# Mutating a minibinder against a MYND-type domain-containing protein

The target is a MYND-type domain-containing protein from Agaricomycetes fungi, possibly one domain of it. Its largely helical site offers a hydrophobic patch with polar edges.

Target sequence: MSKPNECPHQTGPDPSVKDGDIVCSCQIPPAPLADRRHPESDPSRRGQKNYAQCQFCFKSKLDGVTLKKCSSCHLDEYCSRECQKNAWPRHKALCKRNTTAQQIGKGIPFSEGMWPFFRKHRPTIANCALAALDLVADRTRYLRFVLVIELYPRPESRRVETSFYVADAKVIPVEELDVEAQGMIKPTLFENEEACSMGTALVLLRGNFAHGDTVSSMTGIAFNIYSLLGLVQRPGPPWKEVLKRMLNEGIVL

Starting 90-residue binder: MNIALIIFKTKLSDKELKILRSLGKNKKNFKFFLEYVYKKYLKPIGFKKYSKKERKQFVDKVYNEFFIKLQELVKENPDKDLKELIEILI

Predicted structure:
Amino acid sequence: MSKPNECPHQTGPDPSVKDGDIVCSCQIPPAPLADRRHPESDPSRRGQKNYAQCQFCFKSKLDGVTLKKCSSCHLDEYCSRECQKNAWPRHKALCKRNTTAQQIGKGIPFSEGMWPFFRKHRPTIANCALAALDLVADRTRYLRFVLVIELYPRPESRRVETSFYVADAKVIPVEELDVEAQGMIKPTLFENEEACSMGTALVLLRGNFAHGDTVSSMTGIAFNIYSLLGLVQRPGPPWKEVLKRMLNEGIVL
Amino acid sequence: MNIALIIFKTKLSDKELKILRSLGKNKKNFKFFLEYVYKKYLKPIGFKKYSKKERKQFVDKVYNEFFIKLQELVKENPDKDLKELIEILI
């Protein structure tokens, strides 16, 4: 008997998944420019360096610091043990949730690519999240709303930045989240002069894979005064159009 | 001092005022906001960039004599227009 051929572009027979509800990568537009970097991507990688930043103090690779990832979840980075220790009360729940999501994803083809894809697009996702939550108009909205991004894998892609397709993105109220996720939204301490954060916008990444498998992870986008002023200085197209175009075309900042 | 207050009162856009309002009492974020104000409103009209020490002294003075008081008024008057609150302190 030949090896079961579970093509990533094909939903196999799974009685829990109806034909009308199936969304497979083969239904998603193919990755453009499969073999090369998009011409509109920033060759200096300034955005990526700026968002390669400590999640407590915002010092980044542009400031010349060395960053270390959390050894458990491998997502949040810190420039020092002191910053990591100071961030732990906020990070702990996110760390556990994302570690659990990684375990769930181990048996799901292409799921491990979701975080590299997110990290490639972090500057765009960060700016879009701040715009989507309308934080210039009302900073406190980060306490009441979350940005949800629906992702589908593109198995044919040869580049990380085009390895997923954004089918939709929407802002949802925090009360629509599960109770554990609601507990991850915490006020930022503004009275600590060493903490520059004005808040942390939560982004929920929903990966939709073959056979109706899903992997959901939550990440925080800490923001400061420069994040908000950047939105004021550069008004642009609606945030959803920017998000979908940049991520789906693989334009990296 | 008076040029910064004039800019806060008369030149800032509604979005910039909302950001100023949202800073709370964080001195570092206020310092960054003042740097933004200088670059956008003062540098183009030829104001000389002062030494690092002079800028620190200016930031400290505006923070202690104006900004802390403004943020106390914001907390006490969450629905009142920020320009009105600035006018009270002038």

Binder helices 2 and 3 initially cover target Val136, Ile225, Tyr226, Leu228 and Leu229. Below, residues numbered above 90 are the target's, and the rest are the binder's. All structures and outcomes are computed rather than measured, so real binding may differ. Each mutant is compared with the parent sequence, the best design so far.

## Ile19 to Val, Leu23 to Ile

Problem: What does reshaping two hydrophobic side chains in helix 2 do?

Solution: Predicted affinity rises, and both mutations are kept. Val19 gives up Val136 but retains Ile225, Leu228 and Leu229, while Ile23 leaves Met198 and keeps Ile225. These lost contacts do not explain the gain.

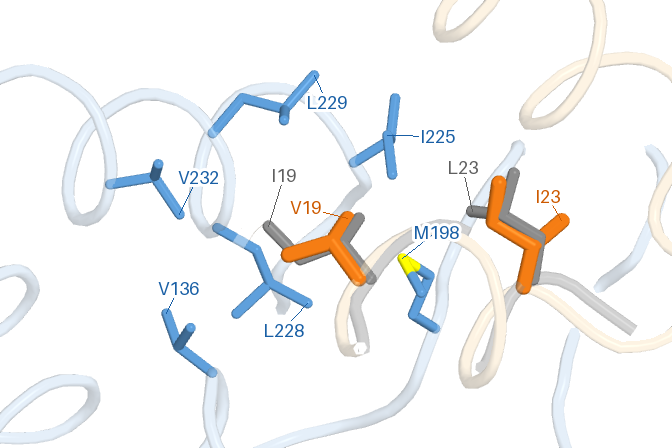
Ile19 to Val and Leu23 to Ile near Ile225, with old side chains gray, new ones orange and target residues blue. The close-ups each come from a single predicted structure, whose polar contacts are dashed; only those that persist from model to model count as bonds in the text.

## Glu16 to Lys, Asn29 to Gly, Phe33 to His

Problem: How does a helix 2 charge reversal fare alongside two helix 3 changes?

Solution: Predicted affinity falls sharply, with no reliable placement. Glycine lacks the side chain with which Asn29 met Cys196, Met198 and Ile225, and polar histidine may suit Leu229 less than phenylalanine does.

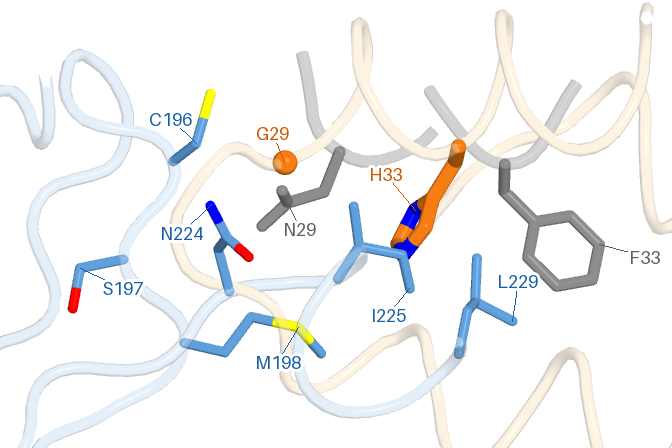
Asn29 to Gly and Phe33 to His, overlaid on the parent pose near Cys196 and Leu229.

## Ser22 to Asp, Lys28 to Leu, Asn29 to Asp, Phe32 to Leu

Problem: What if helices 2 and 3 become more negative?

Solution: Predicted affinity falls steeply, and the binder's position becomes uncertain. Aspartate could pair with Arg139, Ser22's partner, but its side chain cannot replace Asn29 as a hydrogen-bond donor to the Cys196 backbone. Leu32 also removes a ring beside Tyr226.

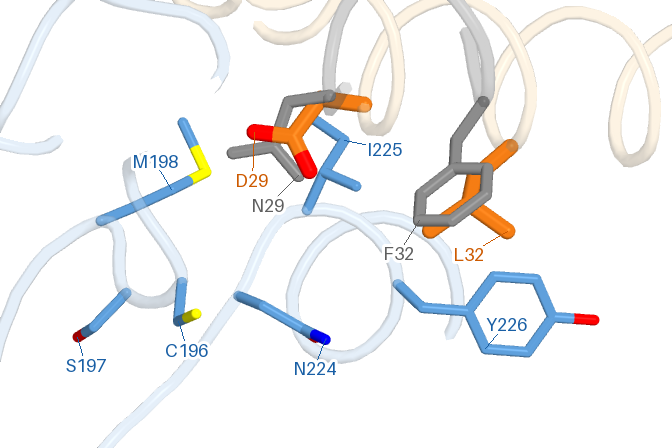
Asn29 to Asp and Phe32 to Leu near Cys196 and Tyr226.

## Phe32 to Lys, Lys48 to Asp

Problem: What follows from a helix 3 lysine and a loop aspartate?

Solution: Predicted affinity falls. Lys32 keeps Ile225 and Tyr226 but loses Cys196, while Phe33 gains Ile225. Position 48 makes no lasting target contact either way, and the cause remains unclear.

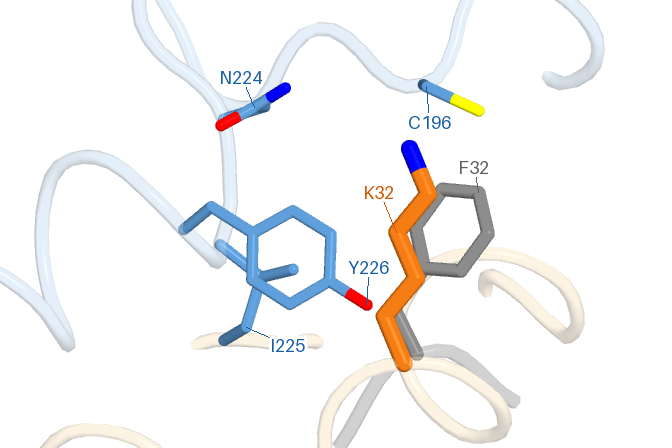
Phe32 to Lys beside Ile225 and Tyr226.

## Lys15 to Gly, Lys18 to Asn, Phe32 to Lys

Problem: What if Lys32 instead accompanies the removal of two helix 2 lysines?

Solution: Predicted affinity rises, and all three join the parent sequence. Gly15 largely releases Val136 and Val232, while Asn18 keeps Ala137 and adds Val136. Lys32 and Phe33 behave as in the previous mutant, and Asn29 loses its Cys196 hydrogen bond and Ile225 packing. The contrast suggests that Lys32's accompanying mutations make the difference.

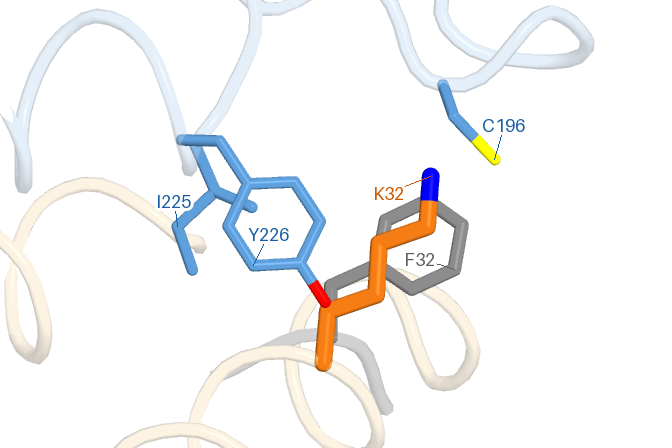
Phe32 to Lys near Cys196, Ile225 and Tyr226.

## Asn26 to Leu, Asn29 to Leu, Tyr36 to Asn

Problem: How does redistributing hydrophobic groups across helix 3 and its preceding loop work out?

Solution: There is a large fall in predicted affinity, and no dependable pose. Leucine's side chain cannot reproduce Asn26's hydrogen bond to the Glu193 backbone, and Asn36 lacks the ring that covered Leu229 and Gln233.

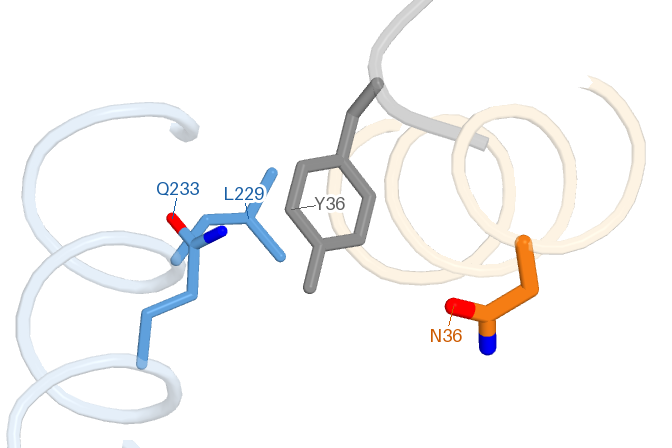
Tyr36 to Asn, overlaid on the parent pose beside Leu229 and Gln233.

## Asn26 to Thr, Lys28 to Glu

Problem: What do a loop threonine and a helix 3 charge reversal bring?

Solution: Predicted affinity falls. Thr26 loses the hydrogen bond to Glu193. Glu28 still rests on Cys196 but brings negative charge near Glu193, probably causing repulsion.

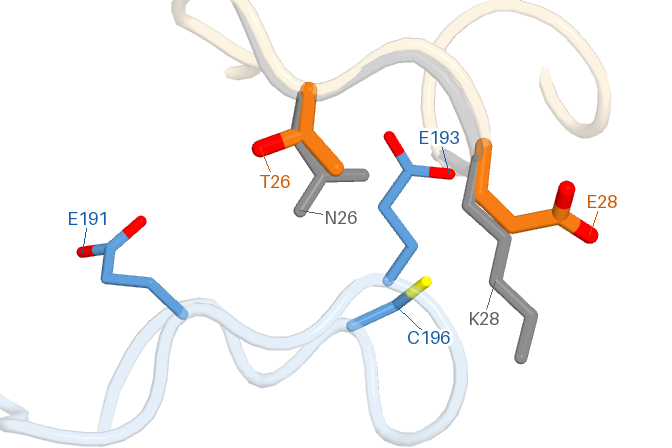
Lys28 to Glu and Asn26 to Thr near Glu193 and Cys196.

## Lys9 to Tyr, Asn18 to Lys, Asn26 to Thr, Asn29 to Gly

Problem: What happens when three asparagines and a helix 1 lysine go?

Solution: Predicted affinity falls a long way, leaving the pose unresolved. Thr26 may again forfeit the Glu193 bond, and flexible Gly29 may destabilize helix 3. Lys18 could also undo the Val136 contact.

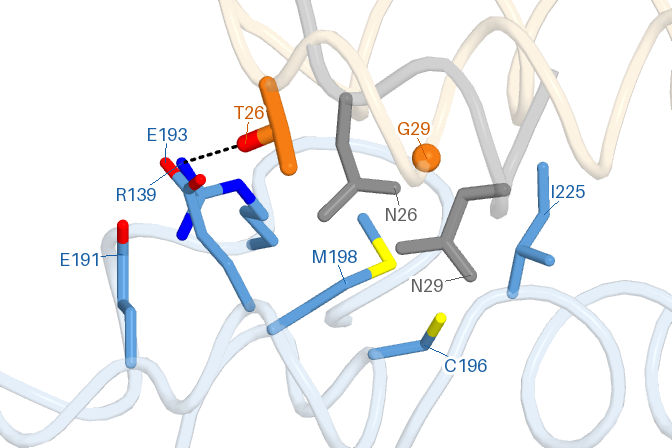
Asn26 to Thr and Asn29 to Gly near Glu193 and Met198.

## Glu16 to Ala, Lys32 to Glu, Phe33 to Ser

Problem: Suppose helix 2 loses a glutamate while helix 3 gains one and sheds a ring?

Solution: Predicted affinity falls heavily, and no trustworthy complex emerges. Small, polar serine probably cannot replace Phe33 against Ile225 and Leu229, while Glu32 reverses the charge beside Tyr226.

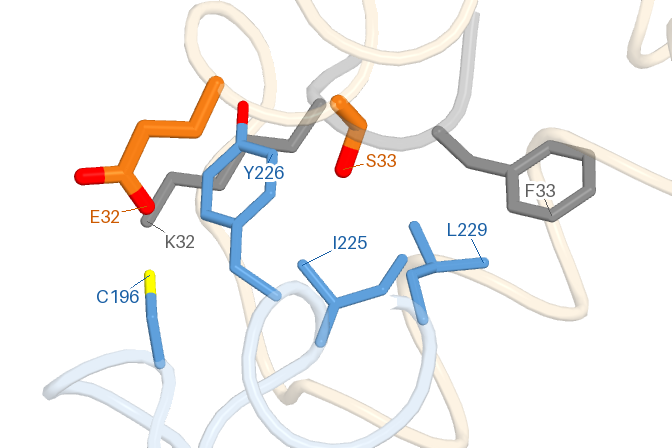
Lys32 to Glu and Phe33 to Ser, overlaid on the parent pose near Tyr226 and Leu229.

## Glu16 to Pro, Asn18 to Leu, Asn29 to Gln, Tyr36 to Trp

Problem: How does a less polar helix 2 combine with a bulkier helix 3?

Solution: Predicted affinity falls sharply. Gln29 hydrogen-bonds to the Cys196 and Ile225 backbones, and Trp36 keeps tyrosine's partners. However, the binder shifts, Leu18 loses Ala137, and Ser22 stops resting against Arg139. Proline may distort helix 2.

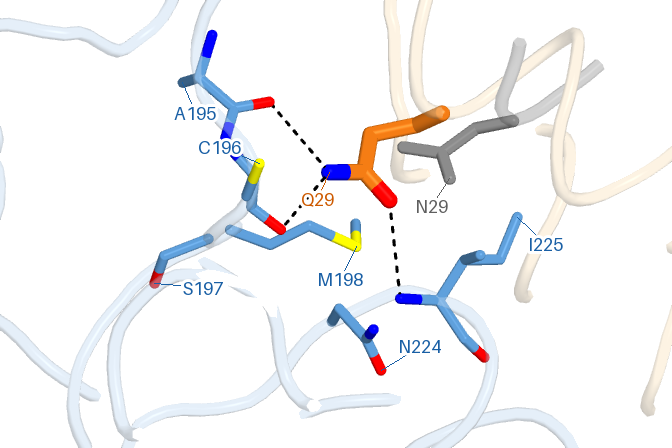
Asn29 to Gln among Cys196, Met198 and Ile225.

## Ile23 to His, Lys28 to Ile, Lys32 to Trp, Tyr36 to Val

Problem: What comes of relocating rings across helices 2 and 3?

Solution: A steep fall in predicted affinity follows, without a convincing pose. His23 adds polarity where isoleucine met Ile225, Trp32 may crowd Tyr226, and Val36 may not reach Leu229 and Gln233.

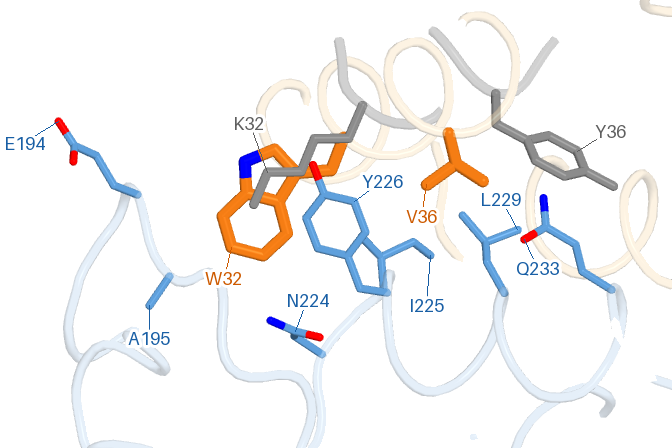
Lys32 to Trp and Tyr36 to Val near Tyr226, Leu229 and Gln233.

## Ile6 to Lys, Asn29 to Thr, Phe47 to Tyr, Phe66 to Tyr

Problem: What does a helix 3 threonine do alongside changes in helix 1, a loop and helix 4?

Solution: Predicted affinity rises, and all four carry forward. Asn29 only grazed Cys196, Met198 and Ile225, whereas Thr29 settles against Ile225, plausibly through its methyl group. The other three lack stable target contacts but may contribute indirectly.

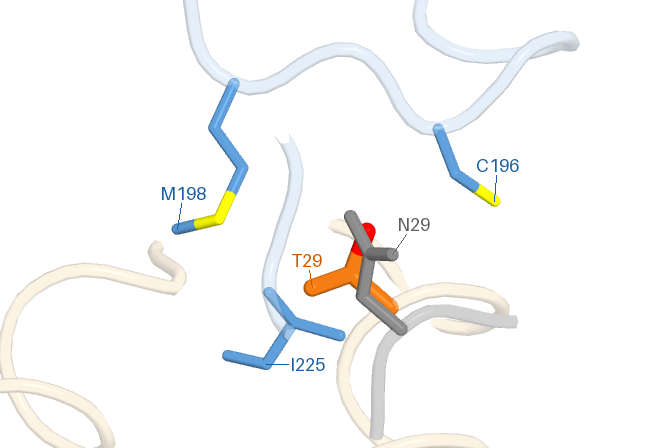
Asn29 to Thr near Cys196, Met198 and Ile225.

## Ser13 to Trp, Gly15 to Trp, Ile23 to Leu, Thr29 to Tyr

Problem: What if three small residues become aromatic and Leu23 returns?

Solution: Predicted affinity falls greatly, and docking is uncertain. Loop residue Ser13 and helical Gly15 only brushed Val232, while Thr29 sat against Ile225. Large rings may not fit these spaces.

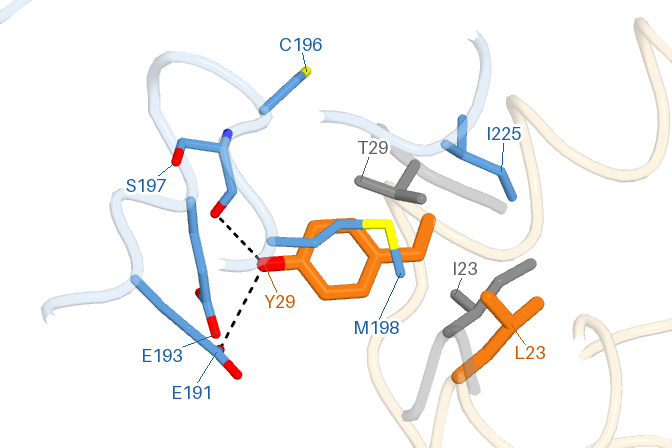
Thr29 to Tyr and Ile23 to Leu near Met198 and Ile225.

## Val19 to Leu, Asn26 to Phe, Thr29 to Ile, Glu35 to Ala

Problem: How does greater hydrophobicity from helix 2 through helix 3 fare?

Solution: Predicted affinity falls. Leu19 keeps valine's partners, Ile29 adds Cys196 and Met198, and position 35 still skims Tyr226. Phe26 meets Phe190 and Glu193 but loses the hydrogen bond, and Ile23 leaves Ile225. These losses may outweigh the added packing.

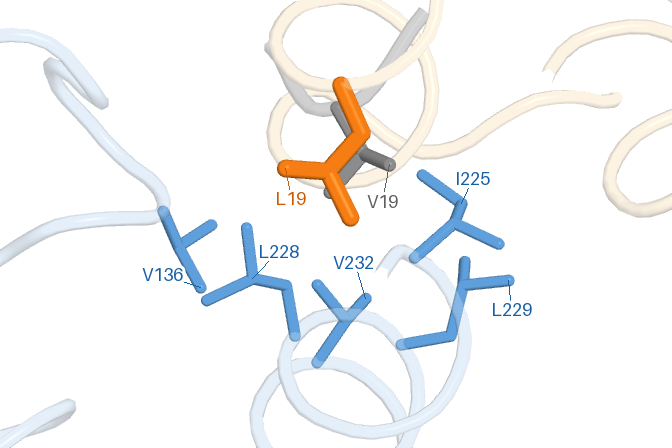
Val19 to Leu near Ile225, Leu228 and Leu229.

## Val19 to Met, Ile23 to Tyr, Tyr36 to Ile

Problem: What if bulk moves from helix 3 to helix 2?

Solution: Predicted affinity falls far, with no credible placement. Met19 and Tyr23 may overcrowd Ile225, which both predecessors touched, while Ile36 removes the ring from Leu229 and Gln233.

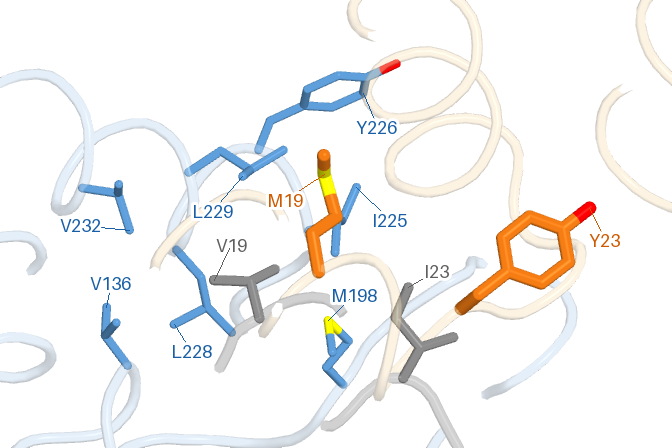
Val19 to Met and Ile23 to Tyr, overlaid on the parent pose around Ile225.

## Val19 to Ile, Asn26 to Tyr, Lys28 to Ala, Lys32 to Tyr

Problem: What results from restoring Ile19 while replacing the loop asparagine and two helix 3 lysines?

Solution: Predicted affinity falls. Ile19 regains Val136 and Tyr32 keeps lysine's partners, but Tyr26 loses the Glu193 hydrogen bond. Ala28 also removes the parent's salt bridge to Glu194. These polar losses are a plausible cause.

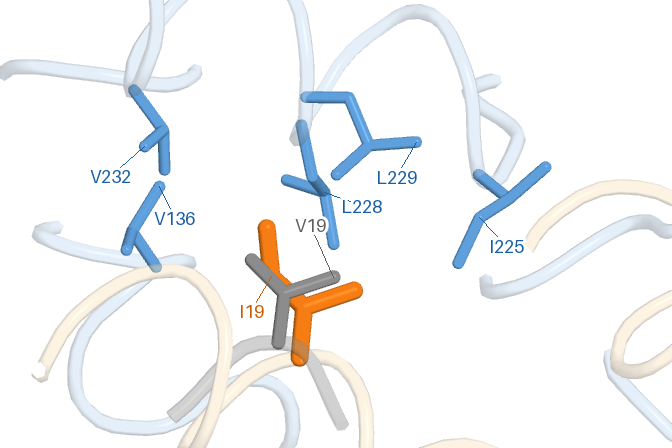
Val19 to Ile near Val136, Ile225 and Leu228.

## What this target wants from a binder

The best design is the mutant that introduces Thr29 with Lys6, Tyr47 and Tyr66, inheriting Gly15, Asn18, Val19, Ile23 and Lys32. Its predicted affinity is far above the starting binder's, and its interface is confidently modelled.

Final sequence: MNIALKIFKTKLSDGELNVLRSIGKNKKTFKKFLEYVYKKYLKPIGYKKYSKKERKQFVDKVYNEYFIKLQELVKENPDKDLKELIEILI

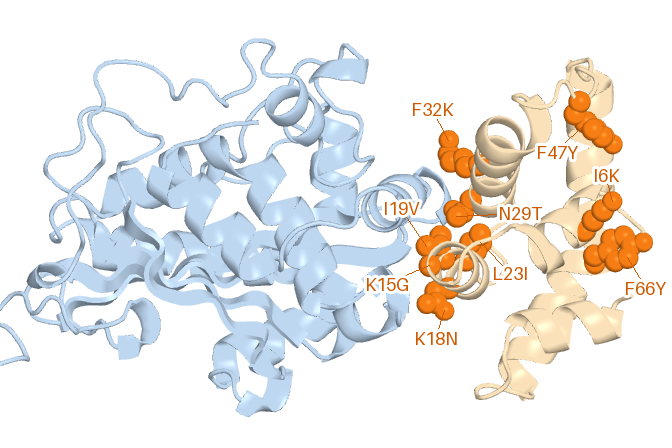
The final complex, with the target pale blue, the binder pale orange and mutated side chains as orange spheres.

The predictions favor compact, branched side chains around target Ile225: Val19, Ile23 and Thr29. Aromatic Phe33 and Tyr36 cover Leu229, and Lys32 lies along Tyr226. At the edges, Asn18 meets Val136 and Ala137, Ser22's backbone hydrogen-bonds to Arg139, Asn26 bonds to the Glu193 backbone, and Lys28 pairs with Glu194.

They disfavor rings at 23 or 29, glycine at 29, negative charge at 28, and replacing Asn26, Phe33 or Tyr36. Because every mutant combines mutations, these preferences for individual positions remain inferences.